The binder covers a surface of the Roseibium hamelinense protein-tyrosine-phosphatase that is made largely of loops, together with part of a strand and short stretches of helix. The binder is an 85-residue minibinder with a five-stranded sheet. All structures and binding effects described here come from computation, and none has been measured.

Target sequence: MVKTTILFVCRDNALLGPLAEAYLNRVSSGMVRAFSAGLVPAGSLNSSVPKLLSAHGASAKGLGPKSVDVFLQPHAPMPDIVVHLEDLKSFGRQLDWVNDAKTQVWDIVSSPYRDATSAVAADCFQKIRACVDQIIDPKAHGAARPEHPFYELGLTA

Starting binder: MSEEEIEKKLKKTAEKVVEELEKKFGEKPEKESISDFYPRDDDKWYLFLNFTISGKPITILLFYVNGVIYVLIFVDGNVSIFKVP

The predicted pose of the binder on its target:
């Protein structure tokens, strides 16, 4: 079975990416396969990640910060869609995906340098869940919108 | 081969790779995070490991395709690729 591979990209893969990856894999029921990575990976997950995930039926098991370079290799899982969870242009790094992956940006964080306090982490996760839920059940969220995330992710192609 | 047998093979290979890295750096890993066994995607099976040795974050990706294990090791922005027969 071939399913759509989605890669979430953030700065350090300690908070936003792990939350999006775990939640989407949990609620997609095998419809997609999500991974996450960072431009400058941290040494460990943000301490809020396990609690936030468990509160919504997902798990931090097997999650860890990892470099986006993992996914730029020919033998790695090749993303069909790449989702930026924050503004990464300030890092000046151009990502040239081997398989011409489509890149999208989700409005999760208003500033790439914002401190990820416990309250900020919970707010980010709420916004992530809203975007993911639209991917999973677009009809339940008024699928008449042309900018629906599922449509924007190219899953209708 | 069953998914359980593939998972055991990937985990066993990962242990050998970690042991070789321990010998290379002269230290044991810390802050280890081993991913779960990922479901198949066109007969591909994945295992991620993230850990630190000597203050260097290391990522290992193992994947199994058609009887072959491929190993990617990421250290300090460098990647090493090989396969296990």

The starting binder has no reliably predicted position on the target. It is the first incumbent, meaning the best design so far, on which each variant is built and against which it is compared.

## Variant 1: S33N and N50T

Predicted affinity for the S33N, N50T variant goes up sharply, and the binder now docks in a defined way. N33, in a binder loop, rests against target L63 and G64, while T50, on strand 2, also meets G64. Glycine leaves the target backbone exposed, which may suit compact side chains, and threonine generally favors strands more than asparagine does. Neither mutation can be credited alone. Both are carried forward in the new incumbent.

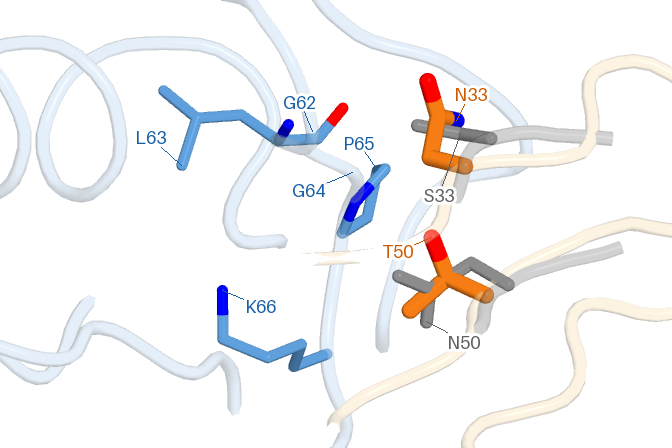
S33N and N50T beside target G62 through K66, with old side chains in gray, new ones in orange and target residues in blue. Throughout, dashed lines are the polar contacts of just the one model drawn; the description keeps to bonds found in a majority of the models.

## Variant 2: Y46N and T52S

The Y46N, T52S form is predicted to perform far worse than the incumbent. Both mutations shrink strand 2 side chains. Y46 lies against target P77 and T52 against target G43, whereas N46 and S52 only graze those partners. Binder T59 also loses its hydrogen bond to the backbone of target S67. Aromatic rings stack well on proline, so removing the tyrosine is a plausible cost, though threonine's methyl group may matter too.

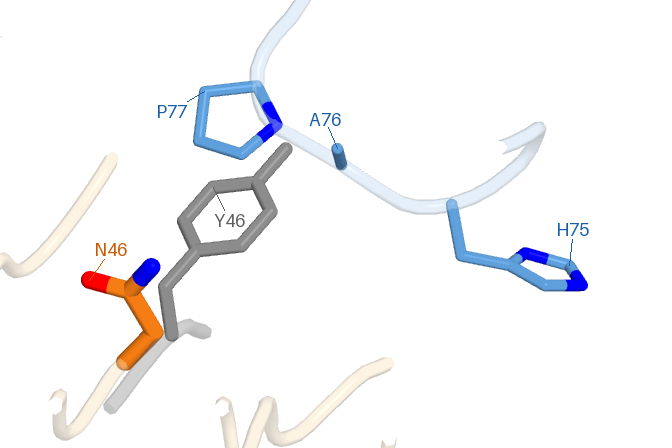
Y46N beside target H75, A76 and P77.

## Variant 3: K31L and Y46H

If K31L and Y46H are made, predicted binding is much poorer. In the incumbent, the binder's loop residue K31 touches target S44 and Y46 covers target P77; the variant cannot be placed with confidence. Histidine keeps a ring, but a smaller, more polar one that may cover proline less well. The lysine mutation could also contribute.

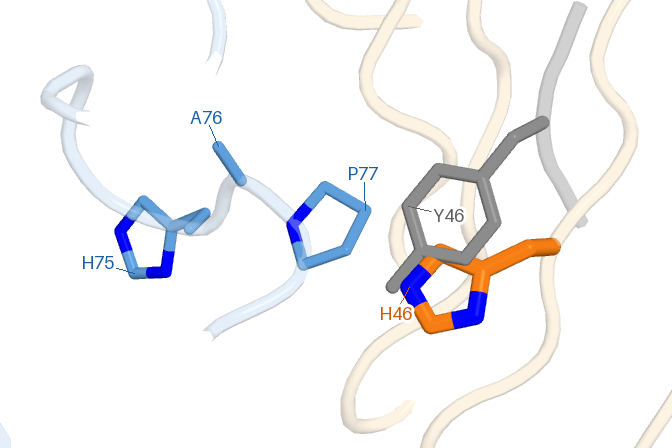
Y46H near target H75, A76 and P77.

## Variant 4: L72Q and F74R

L72Q and F74R on the binder send modelled binding steeply down. On strand 4, L72 contacts target Q73, and F74 lies across target P41, S67 and D69. Glutamine and arginine might seem natural partners for Q73 and D69, yet no dependable pose emerges. The likely reading is that this strand needs nonpolar bulk at one or both positions.

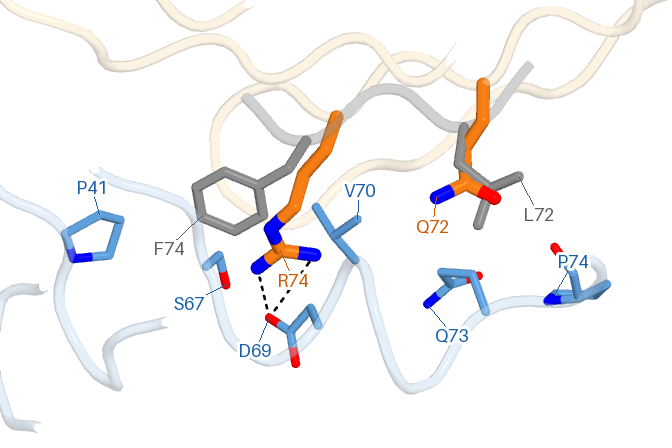
F74R and L72Q with target P41, S67, D69, V70, Q73 and P74.

## Variant 5: F63Y and I81L

The prediction for F63Y with I81L shows no real departure from the incumbent. On strand 3, Y63 keeps the phenylalanine's contact with target H75 and adds a hydrogen bond to it. Position 81, on strand 5, stays peripheral, brushing target H75 instead of Q73. Elsewhere, binder D41 reaches target V2 while T50 leaves target G64. The new hydrogen bond may only repay the water it displaces. Neither mutation is kept.

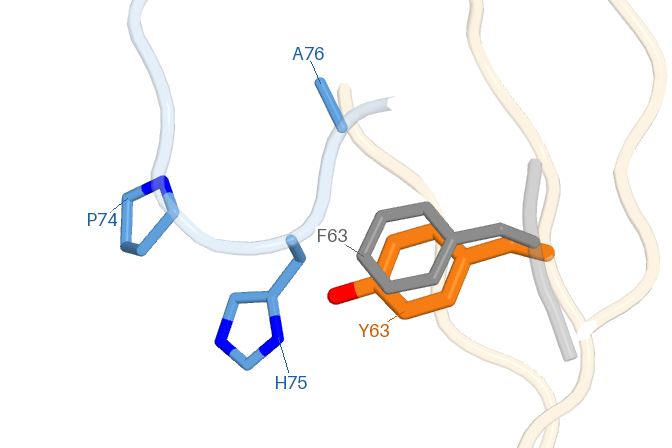
F63Y beside target P74, H75 and A76.

## Variant 6: F48Y and P57I

For the binder carrying F48Y and P57I, predicted association is strongly disfavored. F48, on strand 2, nestles among target F35, K66 and F71, and P57, on strand 3, meets target P41 and A42. With both replaced, the docking becomes uncertain. A hydroxyl could be hard to accommodate among those aromatic rings, but replacing proline also changes backbone preferences, so the cause is open.

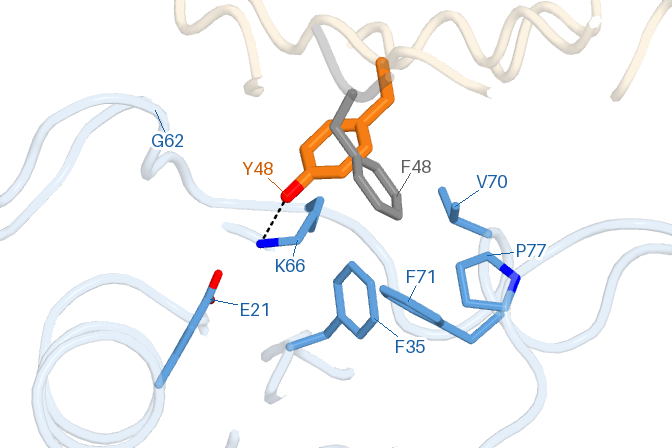
F48Y among target E21, F35, G62, K66, V70, F71 and P77.

## Variant 7: K31V and Y38F

Predicted affinity for the K31V, Y38F variant falls a long way. Y38, on strand 1, leans on target R33 and F35 in the incumbent, and K31 on target S44; the variant has no trustworthy pose. Phenylalanine preserves the ring, and the tyrosine shows no hydrogen bond to the target, so the contacts do not readily explain the loss.

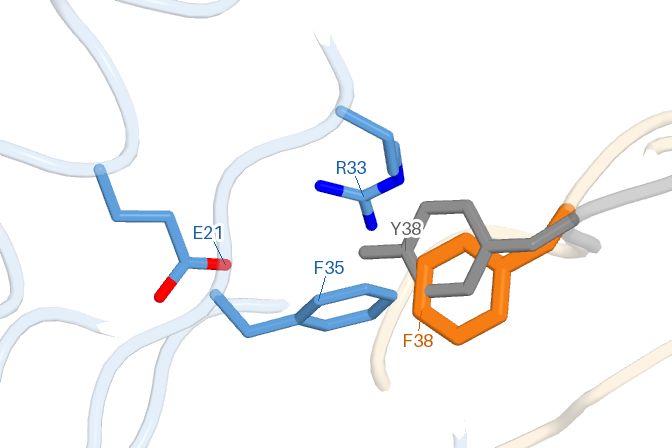
Y38F near target E21, R33 and F35.

## Variant 8: I34E and Y38H

The I34E, Y38H form is expected to bind far less well than the incumbent, and again no clear pose forms. The binder's loop residue I34 only skims target G62, so a charge there might act through the binder's own structure. Histidine offers target R33 and F35 a smaller ring than Y38 does. Both replacements of Y38 accompany large losses, suggesting that tyrosine is preferred, although neither is tested alone.

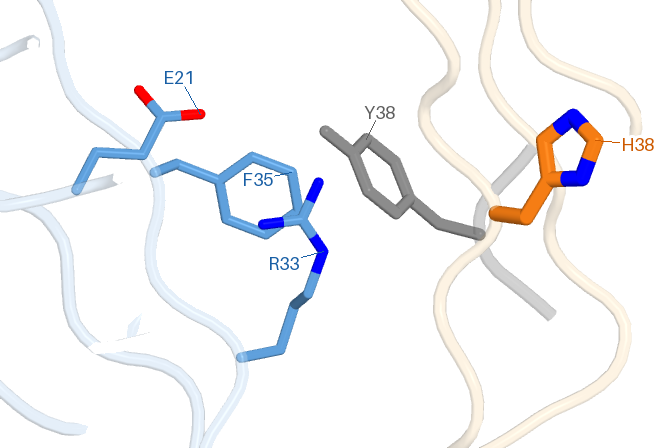
Y38H near target E21, R33 and F35.

## Variant 9: F48L and F63L

With F48L and F63L, predicted binding is poorer, though the pose survives. L48 still reaches target K66 but gives up the phenylalanine's contacts with target F35 and F71, while L63 continues to touch target H75. Binder Y46 picks up target F35, but Y38 loses it, and T59 loses its hydrogen bond to the target S67 backbone. The contacts point to position 48, where leucine appears too small to span the aromatic patch.

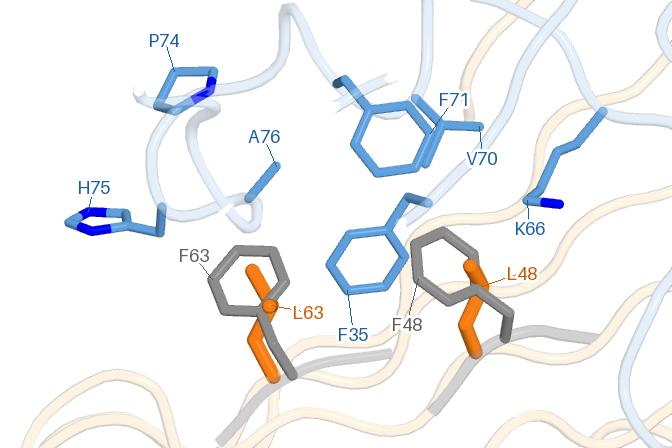
F48L and F63L with target F35, K66, V70, F71, P74, H75 and A76.

## Variant 10: K31F and F48Y

K31F and F48Y together put computed binding far below the incumbent's. No reliable pose remains to replace the contacts of K31 with target S44 and of F48 with target F35, K66 and F71. F48Y has now accompanied this result with two different partner mutations, strengthening the inference that the site tolerates a hydroxyl poorly.

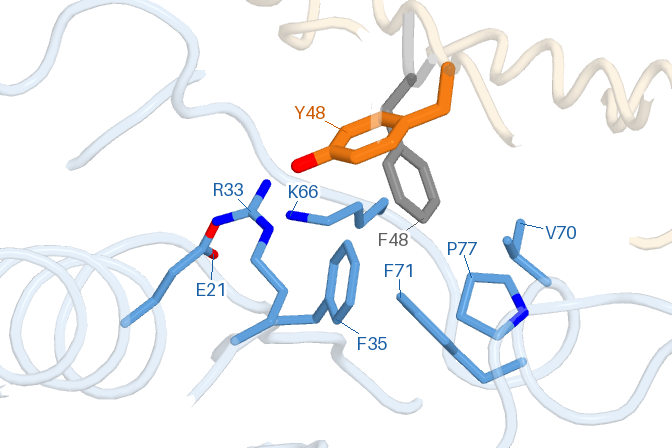
F48Y among target E21, R33, F35, K66, V70, F71 and P77.

## Variant 11: K31F and F74Y

For K31F with F74Y, predicted affinity is about level with the incumbent's. F31 drops the lysine's contact with target S44 and finds no lasting substitute, while Y74 covers target P41, S67 and D69 just as phenylalanine does. Position 74 seems to have room for a hydroxyl, and the S44 contact looks dispensable. That makes F48Y the likelier cause of the loss in variant 10. The incumbent stays.

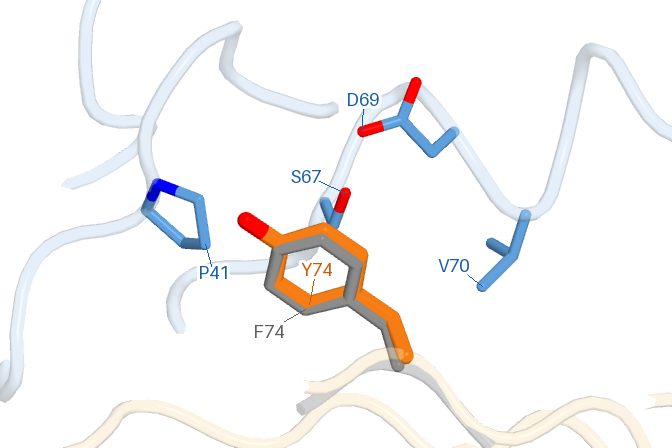
F74Y against target P41, S67, D69 and V70.

## Variant 12: Y46H and F63Y

For the binder carrying Y46H and F63Y, modelled association is heavily disfavored. The incumbent holds Y46 on target P77 and F63 on target H75, whereas this variant has no settled placement. Since F63Y is tolerated in variant 5, suspicion falls on Y46H. Together with variants 2 and 3, this suggests that the proline needs a large ring opposite it.

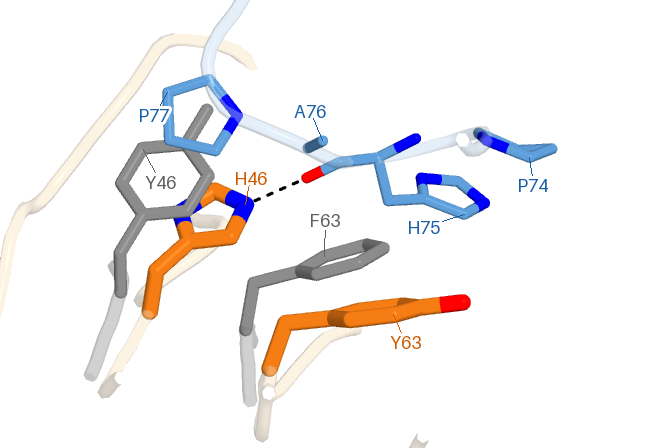
Y46H and F63Y beside target P74 through P77.

## Variant 13: F37Q and P39F

Predicted affinity for the F37Q, P39F variant rises greatly. Neither original strand 1 residue holds a steady contact with the target. Now Q37 lies along target G62 and L63, and F39 presses on target R33 and F35. The pose shifts: binder S35 meets target G62 and hydrogen-bonds to the L63 backbone, and binder D41 reaches target K3. In exchange, binder K31, N33 and Y38 release target S44, L63 and R33, respectively.

Glutamine plausibly suits the exposed loop backbone, while phenylalanine offers a flat face to an arginine and another ring. Removing proline may also make the strand more regular. The gain belongs to the pair, and both are carried forward in the new incumbent.

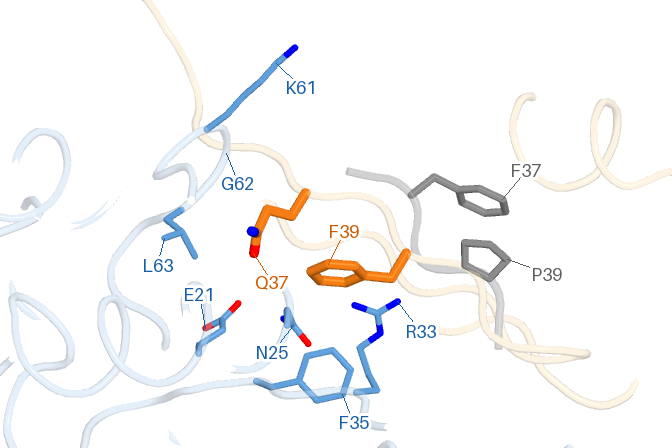
P39F and F37Q, with the old binder laid onto the new pose, near target E21, N25, R33, F35, K61, G62 and L63.

## Variant 14: R40E and L61W

The R40E, L61W form is predicted to do much worse than the new incumbent. On strand 1, R40 scarcely reaches target R33, whereas E40 hydrogen-bonds to it through its own backbone. On strand 3, L61 touches target P77, and tryptophan extends this to V70, F71 and A76. However, binder Q37 leaves target L63 while gaining a hydrogen bond to E21, and binder D41 loses its salt bridge with target K3. The bulky ring may displace the sheet, though the charge reversal could contribute.

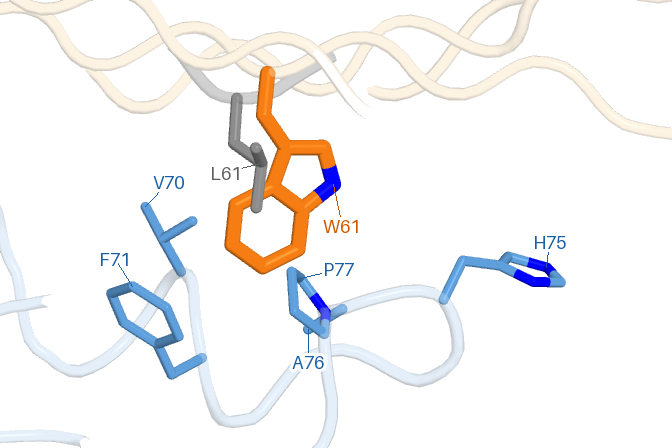
L61W among target V70, F71, H75, A76 and P77.

## Variant 15: D36Y and L61W

If D36Y and L61W are made, expected binding is far poorer. Position 36, on strand 1, only brushes target G62 with either side chain. W61 spreads beyond target P77 to V70, Q73, H75 and A76. Again binder Q37 trades target L63 for E21 and D41 loses packing against target K3; binder S35 also loses its hydrogen bond to the target L63 backbone. The repeated pattern implicates tryptophan, whose added contacts apparently come at the expense of strand 1's fit.

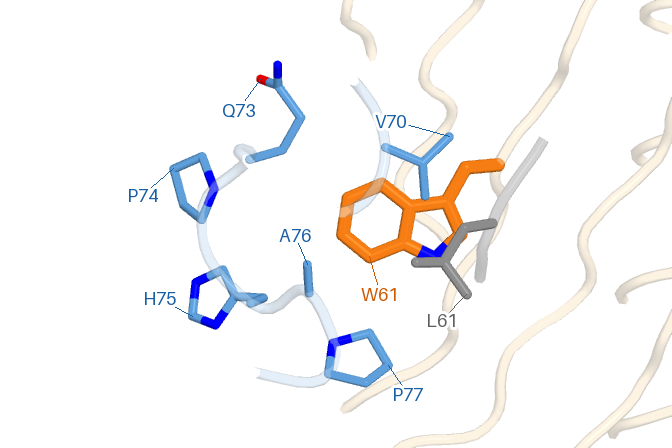
L61W among target V70 and Q73 through P77.

## What the target wants

Variant 13 is the best design overall. It carries S33N, F37Q, P39F and N50T, has a confidently modelled interface, and is predicted to bind far better than the starting binder.

Final binder: MSEEEIEKKLKKTAEKVVEELEKKFGEKPEKENISDQYFRDDDKWYLFLTFTISGKPITILLFYVNGVIYVLIFVDGNVSIFKVP

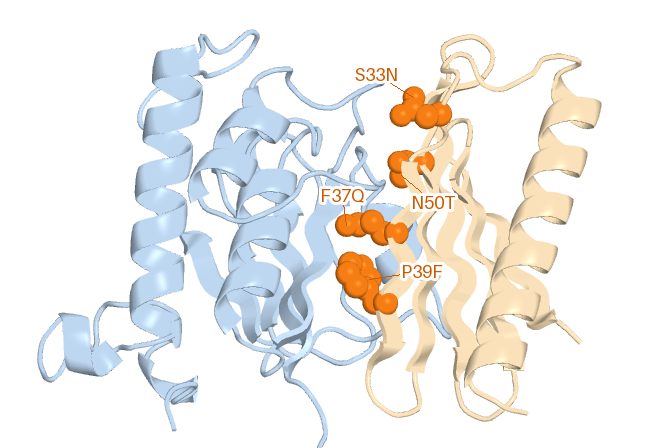
The final complex, with the target in pale blue, the binder in pale orange and side chains that differ from the start as orange spheres.

The predictions favor an aromatic center on the binder: F48 against target F35, K66 and F71, Y46 against target F35 and P77, and F39 against target R33 and F35. Binder position 74 appears to accept phenylalanine or tyrosine over target P41, S67 and D69. Binder L61, F63 and L72 add nonpolar cover along the target stretch from V70 to P77.

Around this center, the favored design uses modest polar side chains. Binder S35, Q37 and T50 follow the target loop from G62 to K66, with S35 hydrogen-bonding to the backbone of target L63 and binder T59 to that of target S67. Binder D41 forms salt bridges with target K3 and R33. S35, D41 and T59 are never mutated, so their value is inferred from contacts alone.

Because the mutations come in pairs, the cautions are also inferences. The predictions argue against smaller side chains at binder position 46, tyrosine or leucine at 48, tryptophan at 61, and polar replacements at 72 and 74 together, and more tentatively against replacing Y38. They favor side chains that fill their sites while leaving strand 1 seated on the target.